# Changing a minibinder against a Pseudomonas DUF2300 protein

The target is a DUF2300 domain-containing protein from Pseudomonas, possibly just one domain of it.

Target sequence: MDNPVASCEALPAAQDWLQKQRRGWRQRLESEVGYNEVNTFAVCRLAFGNPYVDRERQRIYVRGVLSLQDRLDLTHEYLHLAFDAHPNGQDETYIEGLARHLLLE

Starting 91-residue binder: SGILLKSLEKKAKVIVKGKEYDAHLVVNILENSKGNLVLDIAMGFFKNGELAKEIQSKKEFPRKYLDKVIKLARENLDDYFEEIVELFRAQ

A model of the two together, with the target as the first chain:
Amino acid sequence: MDNPVASCEALPAAQDWLQKQRRGWRQRLESEVGYNEVNTFAVCRLAFGNPYVDRERQRIYVRGVLSLQDRLDLTHEYLHLAFDAHPNGQDETYIEGLARHLLLE
Amino acid sequence: SGILLKSLEKKAKVIVKGKEYDAHLVVNILENSKGNLVLDIAMGFFKNGELAKEIQSKKEFPRKYLDKVIKLARENLDDYFEEIVELFRAQ
């Protein structure tokens, strides 16, 4: 099938976790150049393969939310969406560094 | 990780060592943080709705080859599927 629309199996625990964190990060992230808070996104279960972002549909595909690594992945992918309009969104070192700062500090 | 540019898929039932699986191939073309393309090929083999085996492969290309990589992926989708099934059979 050419250019399929990937289904989104909701991952409510991850969705709720990220929305709560987004609210908590708001004041910290307002100062980051290029940050635009994403208000409309879905967190979808990724049954296999590597986490990614579907920008067109505003979906984040992740394996879970239980481990610190799962949460780091989810945060990392959210930041790609939130910085999509700015070169920082294409700077993997910046995005991962910011994600670690948000979760570990 | 990366931003999805294109996705192709193929699903079929396969038999490996006498056991039947639902095989689901996904070929994602992503743009990574360096601005390069990643051809991210993954297949999940499912039995009774549960993931039993997963095989992955990645290859990176300069962004300027987007149309060629999409064409390559479309033309070789069936071949990727069969090659990965044979990798599972060899294990």

The binder's first four residues form a loop that pairs backbones with target Val53, and the following strand runs along the target's N-terminus. Side chains from three more strands surround target Phe48.

Structures and outcomes alike are computed, with each effect judged from a predicted interface rather than measured. Every mutant is compared with the parent, the best design so far, and all changes are to the binder.

## Leu8Val, Glu9Arg, Glu54Asp

Leu8 rests on target Asp2, and Glu9 pairs backbones with target Met1. Glu54 packs on target Phe48, hydrogen-bonds to the Gly49 backbone and forms a salt bridge with Arg63. The mutant ranks far worse and has no reliable pose. Aspartate may be too short for those three jobs, though the other changes could be responsible.

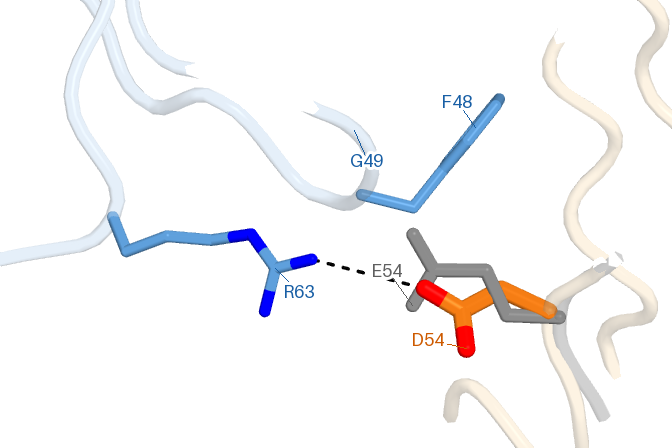
Glu54Asp near target Phe48, Gly49 and Arg63, with the old side chain gray, the new one orange and target residues blue. The close-ups each come from a single predicted structure, whose polar contacts are dashed; the description keeps to bonds found in a majority of the models.

## Glu54Lys, Gln56Ser

Glu54 reverses charge, and Gln56, which grazes target Gly49 and Asn50, shrinks. Predicted binding is sharply reduced, and the binder's placement becomes uncertain. Repulsion between Lys54 and target Arg63 is a plausible cause.

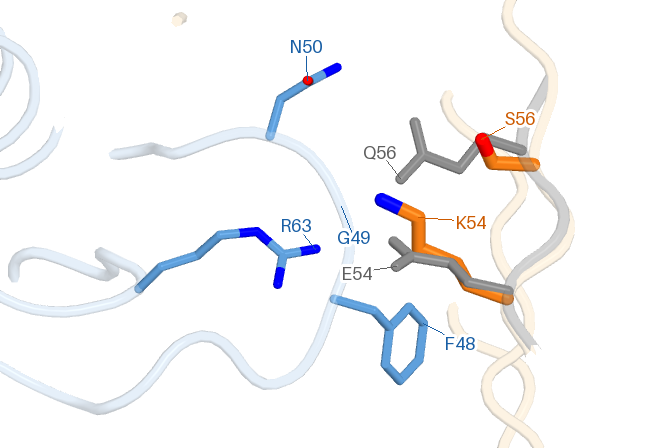
Glu54Lys and Gln56Ser with target Phe48, Gly49, Asn50 and Arg63.

## Ile3Tyr, Glu9Asp, Leu51Phe

Ile3 lies against target Arg55, Glu9 against Pro4 and Leu51 against Phe48. Predicted binding is essentially unchanged, so the parent stays. Tyr3 adds hydrogen bonds to the backbone of target His80 and Gly89, and Asp9 keeps its backbone pairing, but Phe51 hardly reaches Phe48. Gains and losses may cancel.

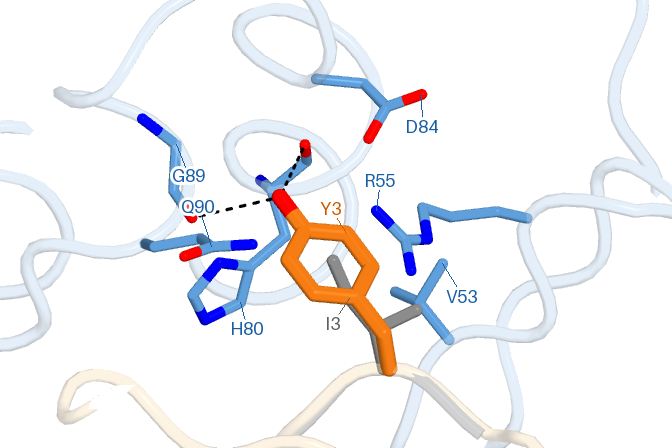
Ile3Tyr among target Val53, Arg55, His80, Asp84, Gly89 and Gln90.

## Ala42Leu, Arg74Glu

Ala42 sits against target Phe48, while helical Arg74 forms a salt bridge with target Asp2. The predicted effect is strongly negative, leaving no dependable pose. Leucine could crowd the ring, and glutamate could repel Asp2.

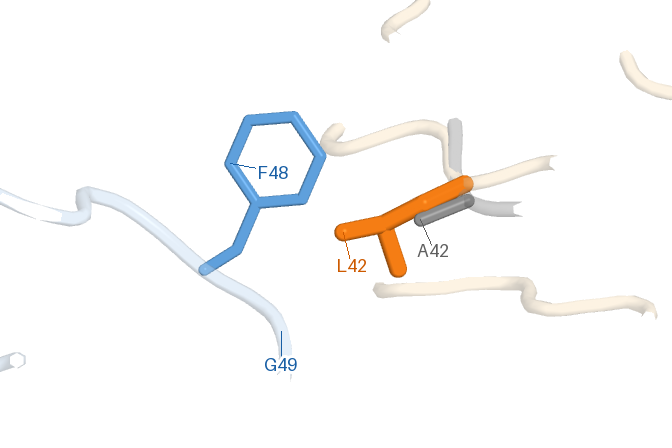
Ala42Leu beside target Phe48 and Gly49.

## Leu8Ile, Val26Leu, Phe46Gln

Leu8 touches target Asp2, and both Val26 and Phe46 pack on target Phe48. This mutant ranks worse and cannot be placed with confidence. Reshaping one nonpolar neighbor of Phe48 while making another polar may spoil the fit.

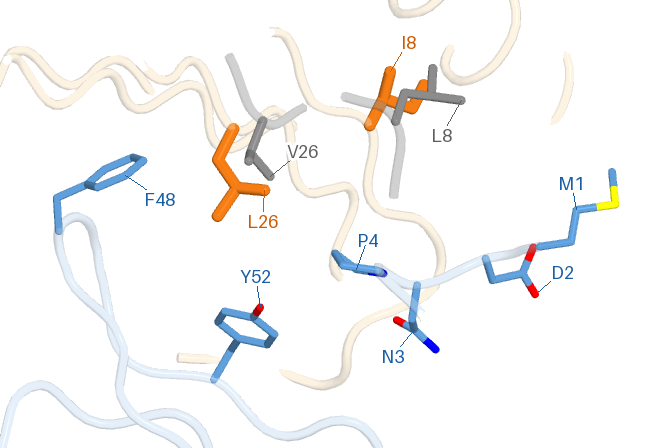
Leu8Ile and Val26Leu with target residues including Asp2 and Phe48.

## Gly2Val, Lys6Tyr, Ser7Thr

Gly2 pairs backbones with target Val53, Lys6 leans on target Asn3, and Ser7 bonds to the Asn3 backbone. Predicted binding falls steeply, with no trustworthy pose. All three replacements add bulk, which could hinder the close approach that backbone pairing needs.

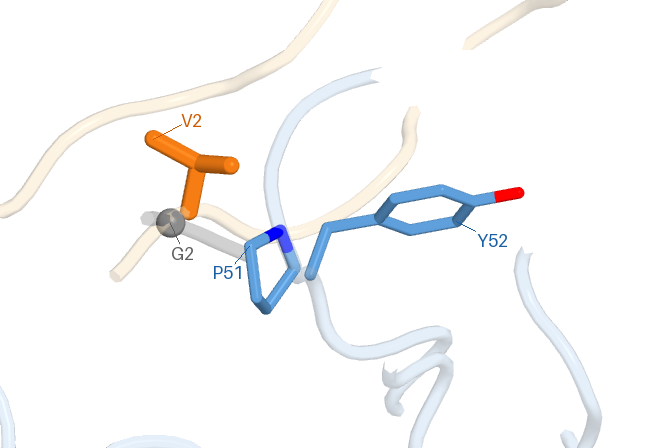
Gly2Val next to target Pro51 and Tyr52.

## Ile3Phe, Met43Val, Leu72Lys

Ile3 packs on target Arg55, Met43 skims target Phe48, and Leu72 has no lasting target contact. The mutant ranks better and becomes the parent. Phe3 spreads across target Val53, Arg55, His80 and Asp84, while the other two positions gain nothing. Elsewhere, binder Asp40 acquires a hydrogen bond to target Asn50. A broad ring filling this site is the likeliest explanation, although it is not tested alone.

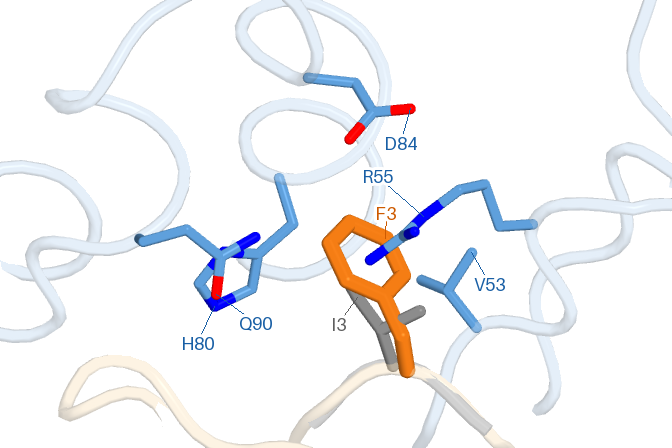
Ile3Phe among target Val53, Arg55, His80, Asp84 and Gln90.

## Ser1Gly, Gly2Ser, Leu51Met

In this parent, Ser1 hydrogen-bonds to target His76, His80 and Glu92. Gly2 pairs with target Val53, and Leu51 meets Phe48. The predicted effect is negative. Ser2 and Met51 preserve their contacts, but Gly1 bonds only through its backbone and loses Glu92, suggesting that the serine hydroxyl is useful.

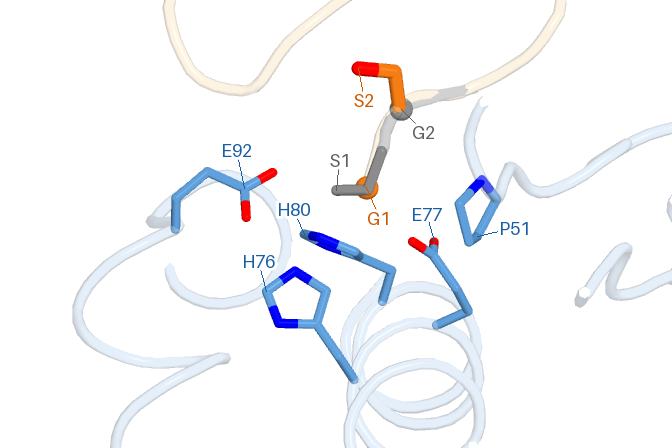
Ser1Gly and Gly2Ser with target Pro51, His76, Glu77, His80 and Glu92.

## Ser7Thr, Asp40Thr, Leu51Glu

Ser7 pairs backbones with target Asn3, Asp40 bonds to Asn50, and Leu51 covers Phe48. The ranking is far worse. Thr7 and Thr40 lose their hydrogen bonds, and Glu51 trades its packing for a salt bridge with target Arg63. One new charge pair apparently cannot repay these losses.

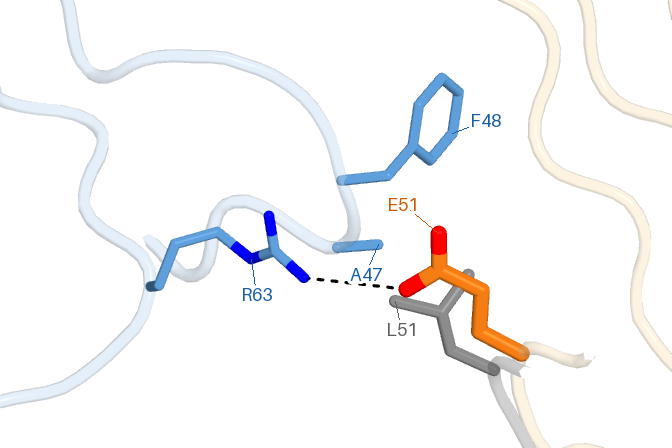
Leu51Glu near target Ala47, Phe48 and Arg63.

## Leu4Tyr, Leu87Ala

Leu4 packs on target Tyr52 and Asp54 and pairs backbones with Val53, whereas Leu87 makes no consistent target contact. Predicted binding is improved, and both changes carry forward. Tyr4 keeps the same partners, and binder Asn28 now touches target Tyr52, but other contacts fade. The contacts do not clearly explain the gain.

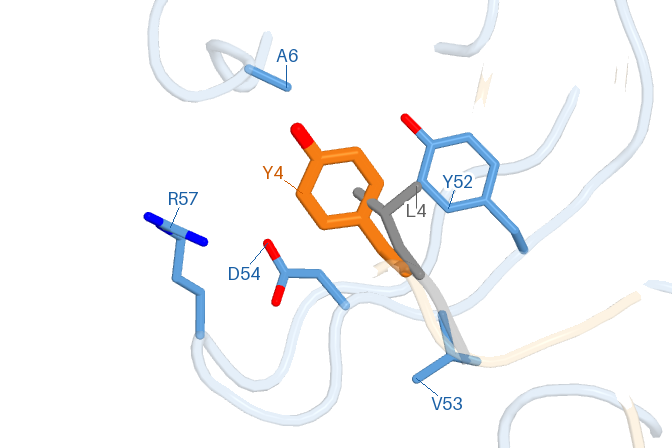
Leu4Tyr with target residues including Tyr52, Val53 and Asp54.

## Ser1Thr, Tyr4Phe, Val26Asp

Ser1 now bonds to target Glu77 and Glu92, Tyr4 lies on Tyr52 and Asp54, and Val26 on Phe48. The mutant ranks far worse, without a convincing pose. Val26Asp is the leading suspect, because burying a charge against a nonpolar ring is costly.

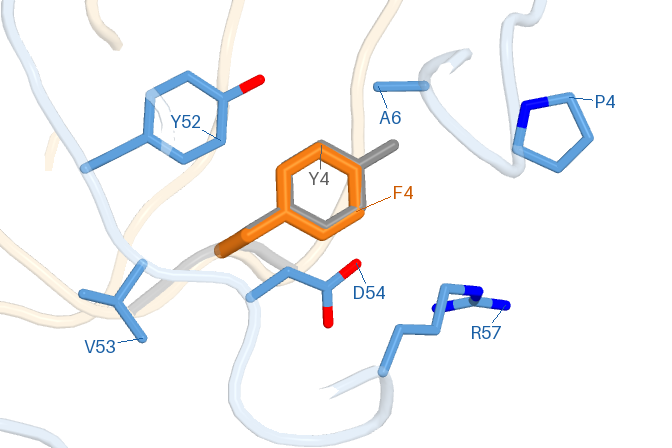
Tyr4Phe with target residues including Tyr52, Val53 and Asp54.

## Phe3Ala, Ser7Thr, Lys58Ala

Phe3 packs on target Val53, Arg55 and His80. Ser7 only brushes target Asn3 here, as Lys58 does Asn50. Predicted binding is greatly reduced, and no clear pose emerges. Alanine would leave the ring's site empty, but Ser7Thr also appears in two earlier steep declines and may contribute.

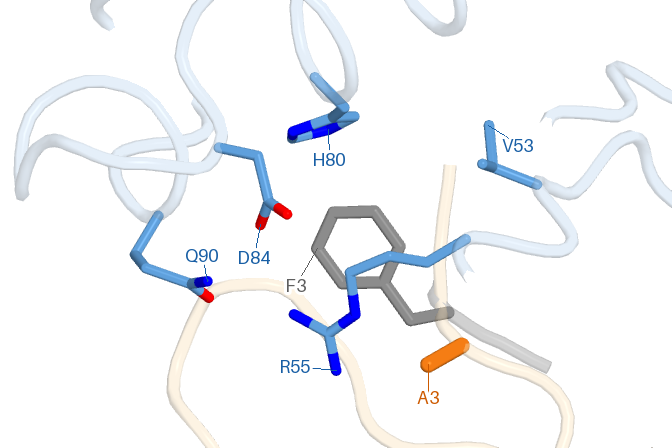
Phe3Ala, laid onto the parent's pose, with target Val53, Arg55, His80, Asp84 and Gln90.

## Phe3His, Glu9Asp

Phe3 occupies the same site, and Glu9 packs on and hydrogen-bonds to target Asn3. This pair ranks worse. His3 retains the packing partners and adds a hydrogen bond to target Arg55, while Asp9 loses its bond to Asn3. Since Glu9Asp was part of a neutral mutant earlier, the smaller, more polar ring seems the likelier cause.

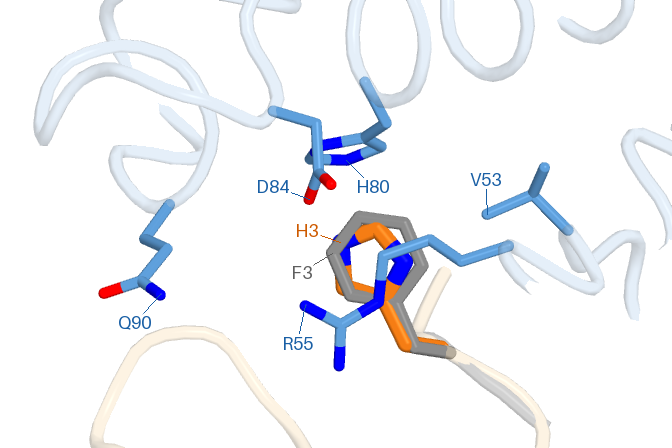
Phe3His among target Val53, Arg55, His80, Asp84 and Gln90.

## Val43Met, Arg63Lys

Val43 lies at the edge of target Phe48, and the binder's own Arg63 has no regular target contact. The predicted effect is neutral, and the parent is retained. Neither replacement adds a contact, which suggests that Met43Val contributed little to the earlier gain.

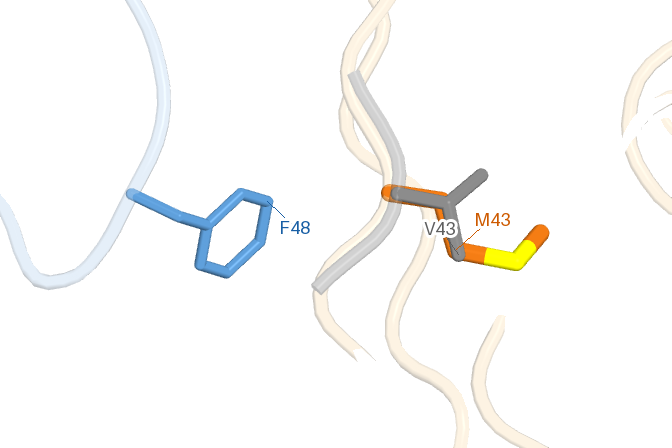
Val43Met beside target Phe48.

## Ala42Ser, Gln56Ser

Ala42 packs on target Phe48, and Gln56 in this parent hydrogen-bonds to target Asn50. The predicted effect is positive, making this the new parent. Ser42 still meets Phe48, while Ser56 gives up the bond. Binder Asp40 now packs on Asn50, and Ser7 regains backbone pairing with target Asn3. Small side chains may let the sheet settle closer. Gln56Ser's presence here also points to Glu54Lys as the cause of their earlier joint decline.

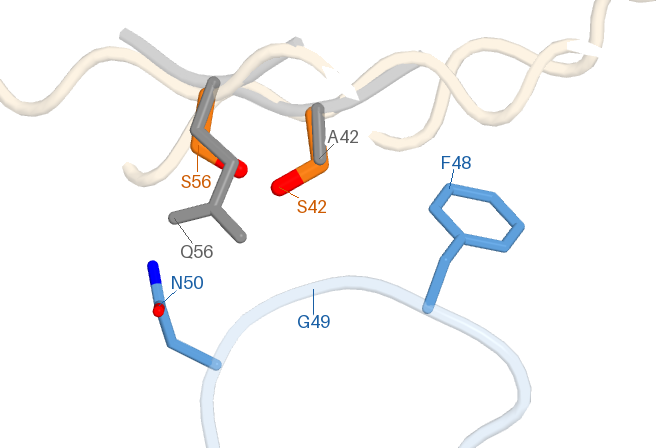
Ala42Ser and Gln56Ser with target Phe48, Gly49 and Asn50.

## Asn28Gln, Leu30Asn, Ser33Gln

Asn28 lightly touches target Tyr52, Leu30 packs on it, and Ser33 hydrogen-bonds to target Glu92 and the Gln90 backbone. The mutant ranks far worse, and its pose is unresolved. Asn30 may cover the tyrosine poorly, or the longer glutamines may not fit.

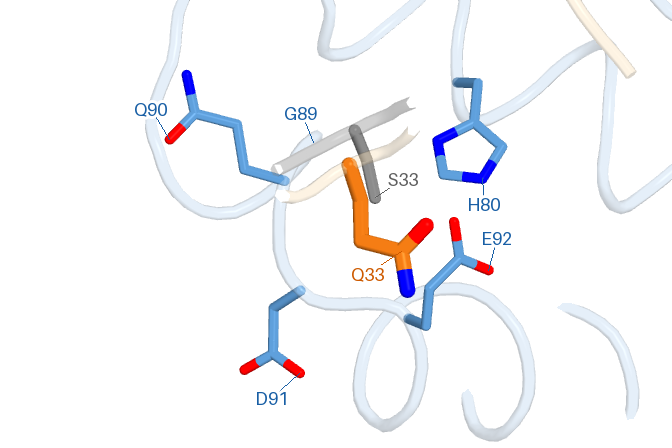
Ser33Gln, laid onto the parent's pose, with target residues including Gln90, Asp91 and Glu92.

## Tyr4Leu, Glu31Lys, Asp40Asn

Tyr4 lies on target Tyr52 and Asp54, Glu31 forms a salt bridge with target Arg55, and Asp40 bonds to Asn50. Predicted binding is improved, and all three changes are kept. Leu4 still packs on Tyr52, Lys31 loses the salt bridge, and Asn40 retains only packing. Meanwhile, the backbones of Ser1 and Gly2 bond to target Glu77, and Phe3 reaches target Leu81. The loop may seat better, and losing two negative charges may suit this acidic target, but no single change can be credited.

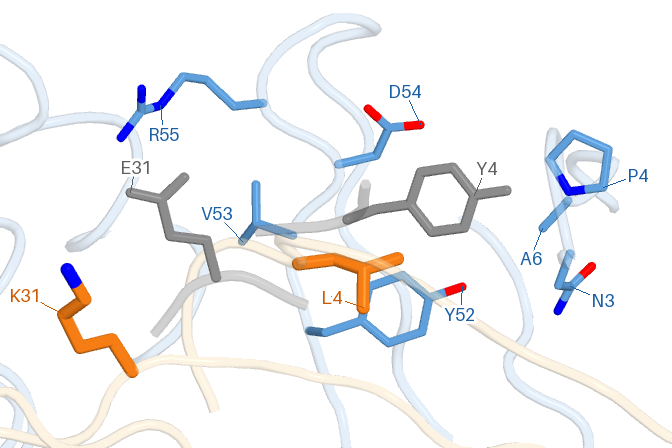
Tyr4Leu and Glu31Lys with target residues including Tyr52, Val53, Asp54 and Arg55.

## The resulting design

This last mutant is the best overall, ranking far better than the start with a confidently predicted interface. It carries Ile3Phe, Glu31Lys, Asp40Asn, Ala42Ser, Met43Val, Gln56Ser, Leu72Lys and Leu87Ala.

Final sequence: SGFLLKSLEKKAKVIVKGKEYDAHLVVNILKNSKGNLVLNISVGFFKNGELAKEISSKKEFPRKYLDKVIKKARENLDDYFEEIVEAFRAQ

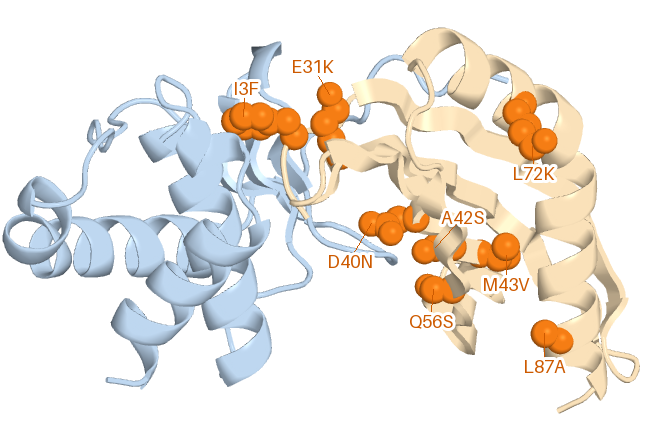
The final complex, with the target pale blue, the binder pale orange and side chains that differ from the start as orange spheres.

## What this target wants

The predictions favor a binder loop with small Ser1 and Gly2 near target Glu77, followed by Phe3 against target Val53, Arg55, His80 and Leu81. Position 4 accepts leucine or tyrosine over target Tyr52. Along the target's N-terminus, they favor intact backbone pairing from Ser7 and Glu9, with positive Lys6 and Arg74 beside target Asp2.

Around target Phe48, the preferred designs keep nonpolar Val26, Phe46 and Leu51, a small residue at 42, and Glu54 reaching target Arg63. Ser33 stays small beside target Asp91 and Glu92.

Most changes come in groups, so individual warnings are inferences. The predictions discourage charges at binder positions 26 and 51, reversed charges at 54 and 74, a shortened side chain at 54, bulk at 2 or 42, threonine at 7, and alanine or histidine at 3. Extra hydrogen bonds and salt bridges do not reliably improve predicted binding, and close packing with undisturbed backbone pairing appears to matter more.